Student: The target is the CarD-like/TRCF RNAP-interacting domain-containing protein from a Chloroflexota bacterium.

Target sequence: MMQFKVGDYVVHFSYGPGQIVNLEKKQLFGGEARLYYEIMTPKNAVWVPVEPGAKSTLRSVTSKSDLSTYRQILKSKPTTLSKEHRVRHLELTDRLKNGSFQILCEVVRDLTAHGWSKPLSDVDAALLRRVYDNVCQEWSITANITIVEANKYIGALLSEAKQAHKDSS

Starting minibinder sequence: MSENYKFDFDSPEVRELRRLARRLEREFGIKADLYEDEDGNIILMVKDPEGTVVQFDGGVTPRDRKEAIRELARENR

Backbone model:
Amino acid sequence: MMQFKVGDYVVHFSYGPGQIVNLEKKQLFGGEARLYYEIMTPKNAVWVPVEPGAKSTLRSVTSKSDLSTYRQILKSKPTTLSKEHRVRHLELTDRLKNGSFQILCEVVRDLTAHGWSKPLSDVDAALLRRVYDNVCQEWSITANITIVEANKYIGALLSEAKQAHKDSS
Amino acid sequence: MSENYKFDFDSPEVRELRRLARRLEREFGIKADLYEDEDGNIILMVKDPEGTVVQFDGGVTPRDRKEAIRELARENR
């Protein structure tokens, strides 16, 4: 069953949010012709096979009606992450492999908080930057605001959460 | 030029890029190949192990294209 159509906004779990701009049968890498979604992202065109032979790599962008829930998640008490670097990274990357928008927001919340008392490692900071950018980008699409506005809004929520944490000490 | 010519897929730069792509396939399962768009420009396409294909448009230096392949390989480890 074909899950998406041209015009849909989607999220690729590896390459981020984009819009389906074409549905086209292509022959690539010497193989048989396959039907692909062509997805335009800010960085690249991405082509995803339609045929279900492997797990889906796409989901719809989150709905506007759910944004109030995700706002609350971003402001909520963070979950303590493992202090052991390898364990933390494995758990986060496993959760993100097929991550819903809720999971992305939880990871942003938890990683941001992990850096409140001690600067994040380079690996953690890079992961946070990637997930944070994906959250802002998806939010901007769903709320129909600019990426600059989304960055400001999400940043403010995280600053409020940090202040609330400090006040509850 | 009196007619449109296709891009030269036998240039030293293209050959080097293909050698890099074959090495990355053996090491990471990432396939890369070059295609021509309707305007005659080189398109680099890179398939990750899950079957997703990322398209990089031409117009960047061969060094930049090689670095893009290496970055994609690192992202898919």

Tutor: All structures and binding outcomes here are computational predictions, not measurements.

Student: D33→V/D48→L/F56→S in the binder: good idea or bad idea for binding?

Tutor: Bad idea; predicted binding drops sharply. In the parent sequence, D33 rests against target F29, D48 hydrogen-bonds to target Y15, and F56 lies against target N44. The new design has no reliable pose, so the loss can't be traced to one swap.

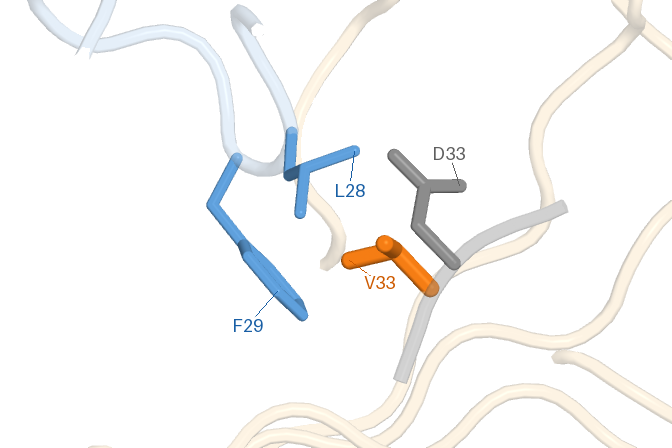
Binder D33→V near target L28 and F29, with the old side chain gray, the new one orange and target residues blue. Here and below, any dashes link polar atoms that lie close in one sampled model; the description keeps to bonds found in a majority of the models.

Student: Does D48→S/E50→R/V53→I render the binder less effective?

Tutor: Yes, it is predicted to be less effective. The shorter S48 loses the hydrogen bond to target Y15, and R50 only grazes target F13. I53, on the third strand, keeps its backbone bond to target W47 but trades target F29 for Y36, while binder Q55 loses its backbone bonds to target N44 and A45. Poorer strand pairing may contribute.

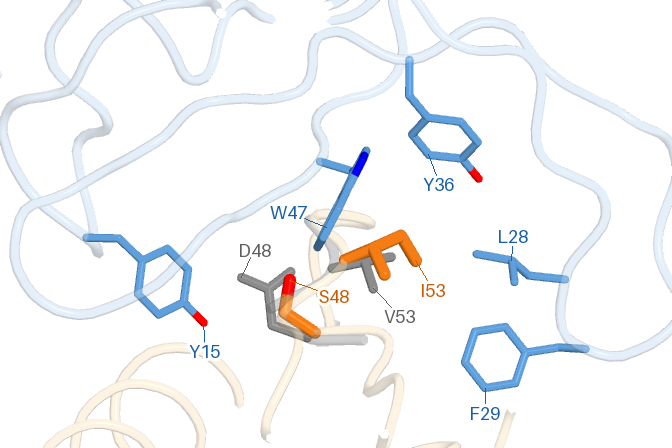
Binder V53→I/D48→S with target Y15, L28, F29, Y36 and W47.

Student: Is this binder improved by T52→F/Q55→H/F56→Q?

Tutor: It appears not; modelled binding worsens greatly, and no dependable pose emerges. All three sit on the third strand, where T52 hydrogen-bonds to target H12, Q55 to target N44, A45 and W47, and F56 meets target N44. Phenylalanine may be too bulky at 52, but its effect isn't isolated.

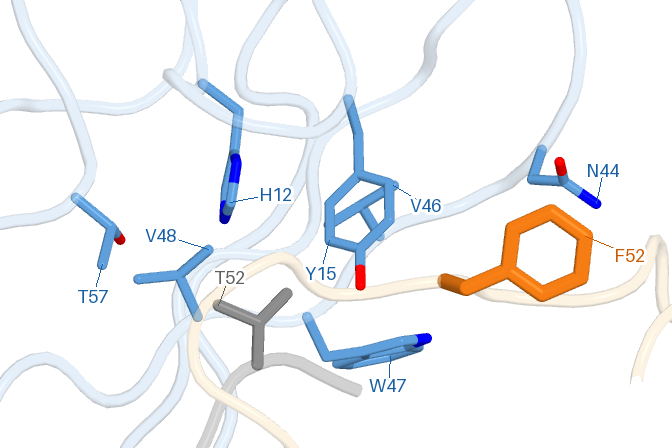
Binder T52→F, laid onto the parent's pose, with target H12, Y15, V46 and W47.

Student: Tell me whether D33→L/Y35→F/K47→V affects binding.

Tutor: It seems to: predicted binding weakens. Y35, on the first strand, touches target L28 and hydrogen-bonds to the backbone of target F29. Phenylalanine lacks the hydroxyl and keeps neither contact. V47 still meets target F29, but L33 only skims it, so a looser hold on that loop may be the cause.

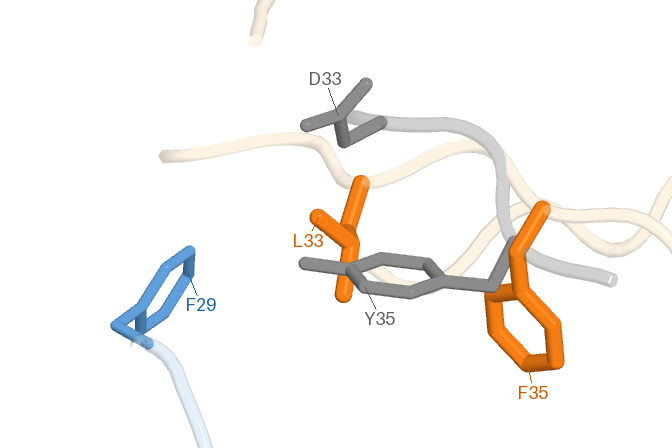
Binder Y35→F/D33→L near target F29, with the old binder laid onto the new pose.

Student: Does K31→R/D48→S/N76→Q leave affinity intact?

Tutor: No, computed affinity drops. R31 adds a hydrogen bond to the backbone of target F29, but binder positions 48 and 76 both lose theirs to target Y15. Both designs containing D48→S fare worse, suggesting that aspartate better suits that tyrosine.

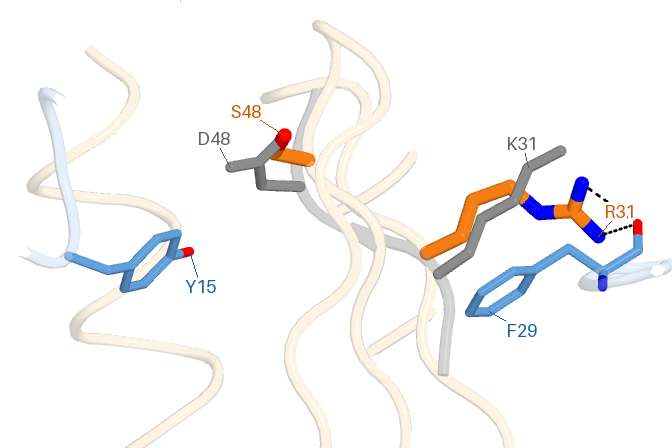
Binder K31→R/D48→S with target Y15 and F29.

Student: And A32→R/G51→P/N76→V: good idea or bad?

Tutor: Bad idea; expected binding falls steeply, with no trustworthy pose. G51 lies on the third strand near target W47 and P49, where proline could distort the backbone. Valine also can't replace N76's hydrogen bond to target Y15. The starting design remains the parent sequence.

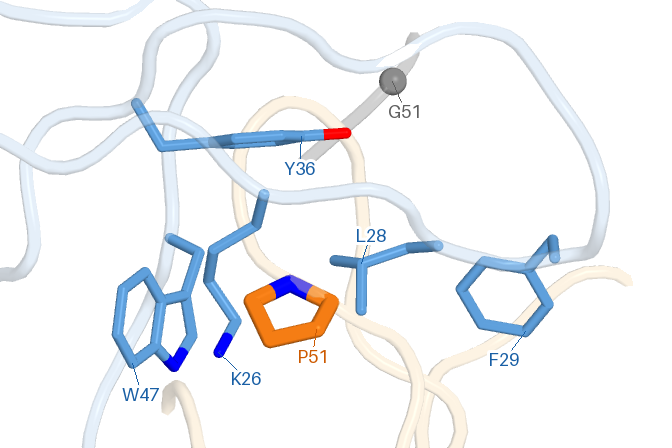
Binder G51→P, laid onto the parent's pose, with target K26, L28, F29, Y36 and W47.

Student: Does V46→Y/E50→Y/E71→I make the binder less effective?

Tutor: No, more effective in the prediction, though the contacts don't explain why. Y46 only brushes target Y15 and F29, Y50 skims target T57 as glutamate did, and position 71 still has no stable partner. Elsewhere there are both gains and losses. All three swaps enter the parent sequence.

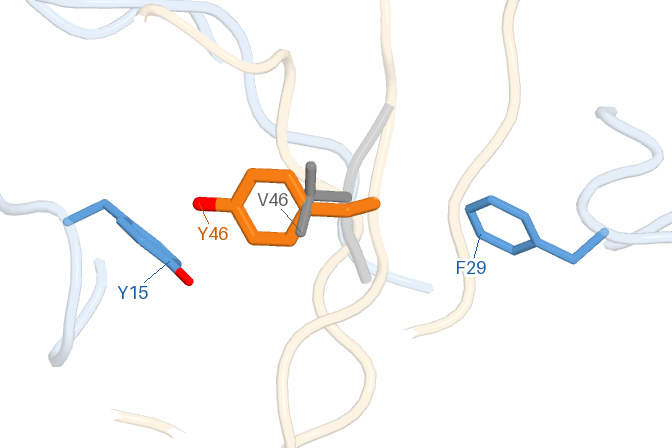
Binder V46→Y with target Y15 and F29.

Student: Is the binder improved by R70→D/R74→E/E75→Q?

Tutor: It appears so, and the predicted gain is large. These second-helix positions previously had no lasting contacts. Now the pose shifts: E74 forms a salt bridge with target R130 and rests on target T93, Q75 hydrogen-bonds to target S14, and D70 grazes target R130. Replacing arginines with acids plausibly lets the helix approach this positive patch, although binder K31 and Y35 lose their hold on the target's L28 and F29 loop. This becomes the parent sequence.

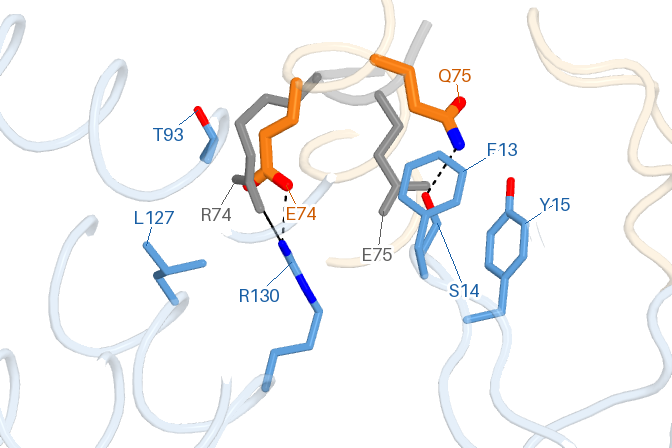
Binder R74→E/E75→Q with target S14, T93 and R130, the old binder laid onto the new pose.

Student: Tell me whether K47→L/T52→A/F56→W affects binding.

Tutor: It seems to: modelled binding weakens greatly. L47 keeps the contact with target F29, but A52 lacks threonine's hydroxyl and loses the hydrogen bond to target H12. W56 loses target N44, perhaps because the larger ring fits poorly. Binder Y50 also leaves target T57.

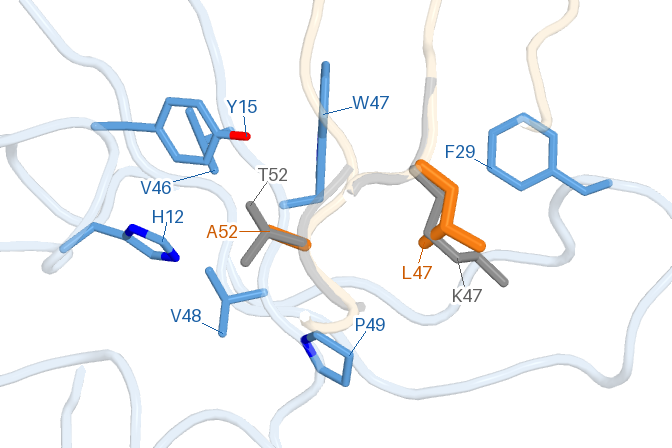
Binder T52→A/K47→L with target H12, Y15, F29 and W47.

Student: Does T52→A/E67→D/R77→Q leave affinity intact?

Tutor: Yes, predicted affinity is about the same. A52 again loses the bond to target H12, and the shorter D67 loses a salt bridge to target K43. Q77 keeps arginine's contacts with target L90 and T93 and adds a backbone hydrogen bond to target K97. The losses are apparently minor or offset, and the parent sequence stays.

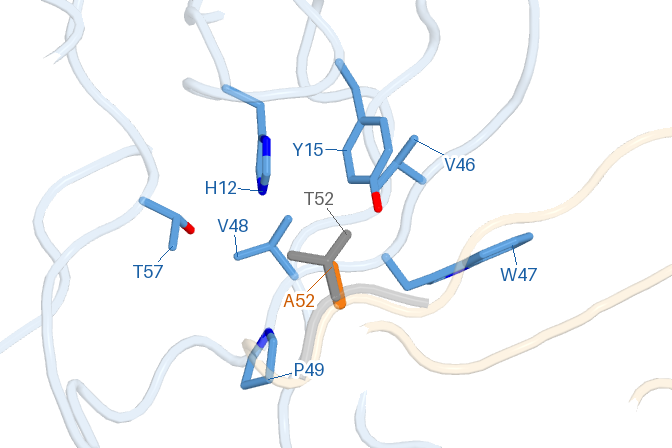
Binder T52→A with target H12, Y15 and V46 through P49.

Student: N41→D/T52→A/F56→W: good idea or bad?

Tutor: Bad idea; computed binding drops a long way. Position 41 has no stable target contact either way, while A52 and W56 repeat their losses at target H12 and N44. Since T52→A is tolerated in a design that keeps F56, suspicion falls on tryptophan, or on the pair together.

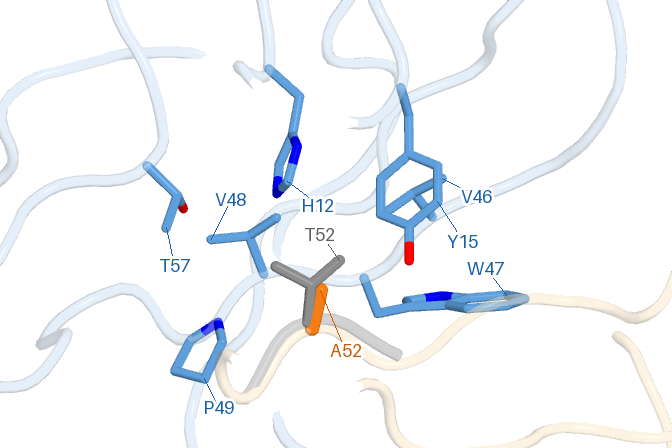
Binder T52→A amid target H12, Y15, W47 and T57.

Student: Does R63→Y/D70→F/R77→F render the binder less effective?

Tutor: Yes, far less effective in the prediction. In the parent sequence, R63 lies against target R129 despite their like charges, D70 is near target R130, and R77 meets target L90 and T93. The pose shifts, and none of the aromatic replacements finds a partner. This largely polar surface may not accommodate those rings.

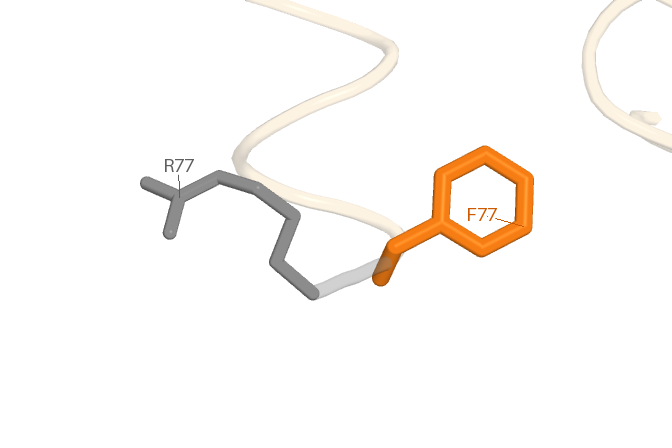
Binder R77→F, with the old binder laid onto the new pose and no target residue close enough to draw.

Student: Is the binder improved by K31→E/Y50→D/R77→Q?

Tutor: It appears not; predicted binding is much worse. Y50's ring lies against target F13 and T57, whereas aspartate merely grazes target S14. In the shifted pose, E31 meets target F29 but Q77 disengages. R77→Q was tolerated earlier, so losing the ring is a plausible cause, though not an isolated one.

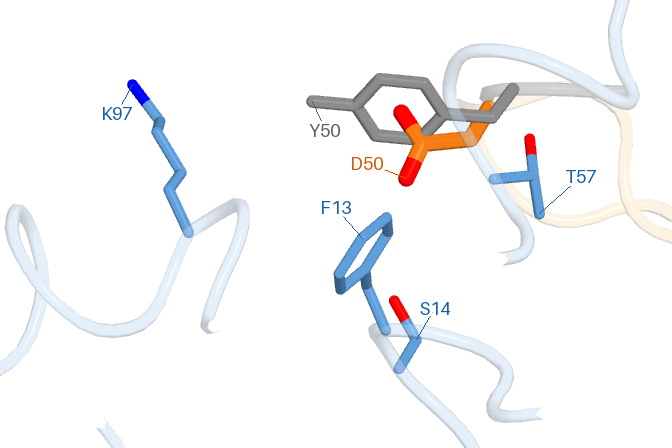
Binder Y50→D with target F13, S14, T57 and K97.

Student: Tell me whether Y46→L/V53→Y/E74→Q affects binding.

Tutor: It seems to: expected binding weakens sharply. L46 gives up only a faint contact with target F29, but neutral Q74 loses the salt bridge to target R130. Y53 gains target Y36 and a hydrogen bond to target L28's backbone, yet binder T52 loses target H12. Both the missing charge and the extra bulk could matter.

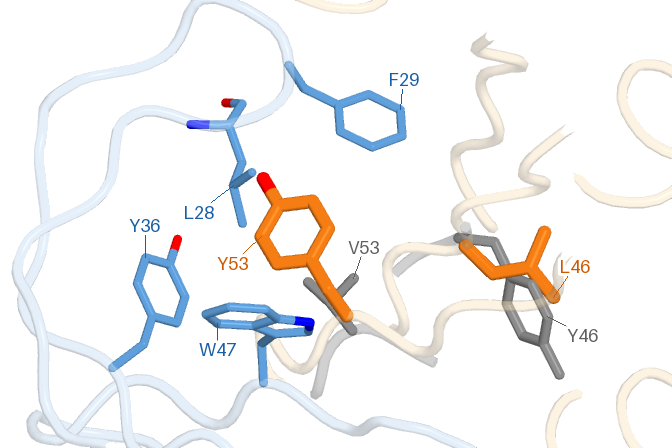
Binder V53→Y/Y46→L with target L28, F29, Y36 and W47.

Student: Does R63→E/I71→E/R77→Q leave affinity intact?

Tutor: No, modelled affinity drops steeply. In the parent's pose, I71 nestles against target S14, Y15 and R130. Glutamate holds none of these, perhaps because burying its charge is costly. E63 might seem suited to target R129, but it makes no lasting contact, and neither does Q77.

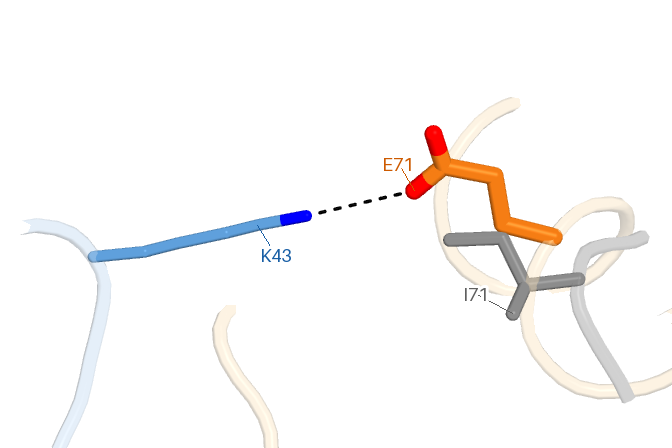
Binder I71→E with target K43, the old binder laid onto the new pose.

Student: V54→F/Q55→R/E74→K: good idea or bad?

Tutor: Bad idea; predicted binding falls greatly, leaving no reliable pose. V54 had rested on target Y15 and Q55 had paired with target A45, so larger residues might crowd the strand. Lysine at 74 would also turn attraction to target R130 into repulsion.

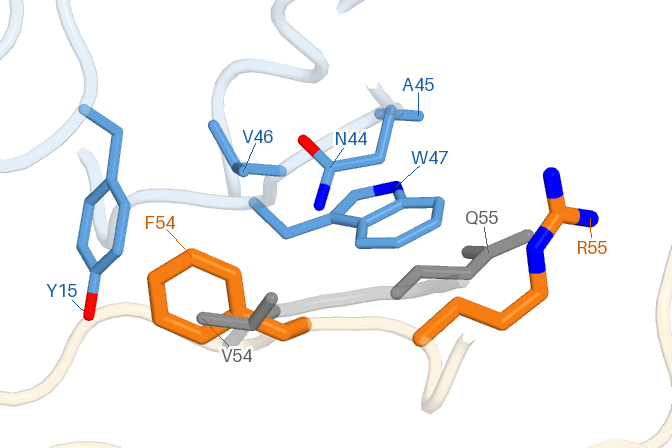
Binder V54→F/Q55→R with target Y15 and N44 through W47.

Student: Does M45→F/I71→Q/E74→H make the binder less effective?

Tutor: Yes, it is computed to be much less effective. F45 settles on target W47, which methionine only brushed, but Q71 and H74 lose their target contacts, including the salt bridge to R130. The pose shifts, and the new aromatic contact apparently can't compensate.

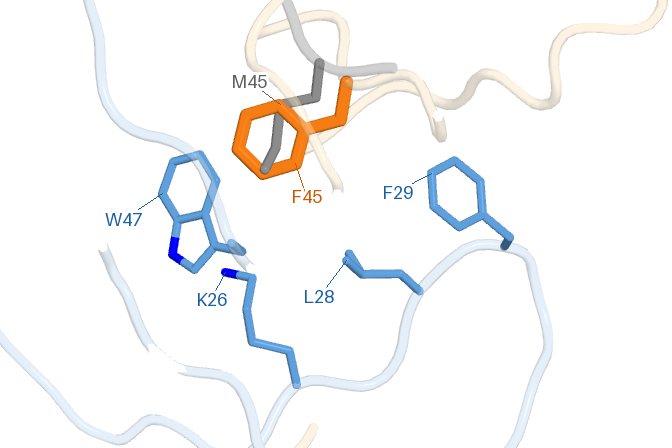
Binder M45→F with target K26, L28, F29 and W47.

Student: Which design comes out best overall?

Tutor: The one carrying V46→Y/E50→Y/E71→I and R70→D/R74→E/E75→Q. It has a confidently modelled interface and is predicted to bind far better than the start.

Its sequence: MSENYKFDFDSPEVRELRRLARRLEREFGIKADLYEDEDGNIILMYKDPYGTVVQFDGGVTPRDRKEAIDILAEQNR

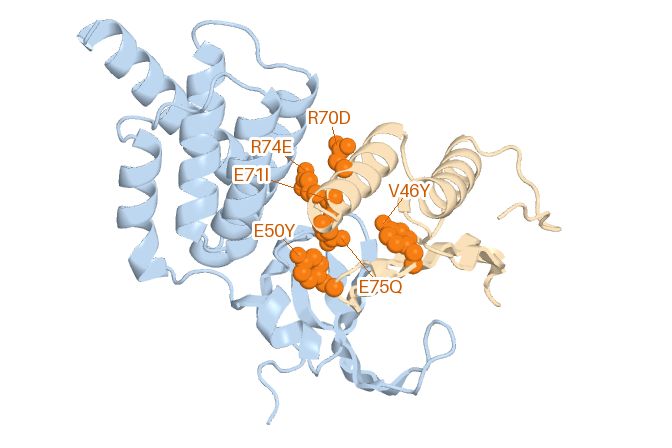
The final complex, with the target pale blue, the binder pale orange and side chains that differ from the start as orange spheres.

Student: So what does this target want from a binder?

Tutor: Because the swaps come in groups, single-position preferences are inferences. The predictions favor a strand whose backbone pairs with target W47 and A45 through binder V53 and Q55, with compact side chains at 52 to 54. Around it, they favor aspartate at 48 for target Y15, an aromatic ring at 50 for target F13 and T57, and phenylalanine at 56 for target N44.

On the binder's second helix, they favor hydrophobic I71 against target S14, Y15 and R130, acidic E74 for target R130, and Q75 as a hydrogen-bond partner for target S14. Acids at 64 and 67 meet target K43, and a long polar residue at 77 reaches target L90 and T93.

The predictions disfavor proline or extra bulk in the pairing strand, aromatics placed together at 63, 70 and 77, a polar residue at 71, and loss of the negative charge at 74.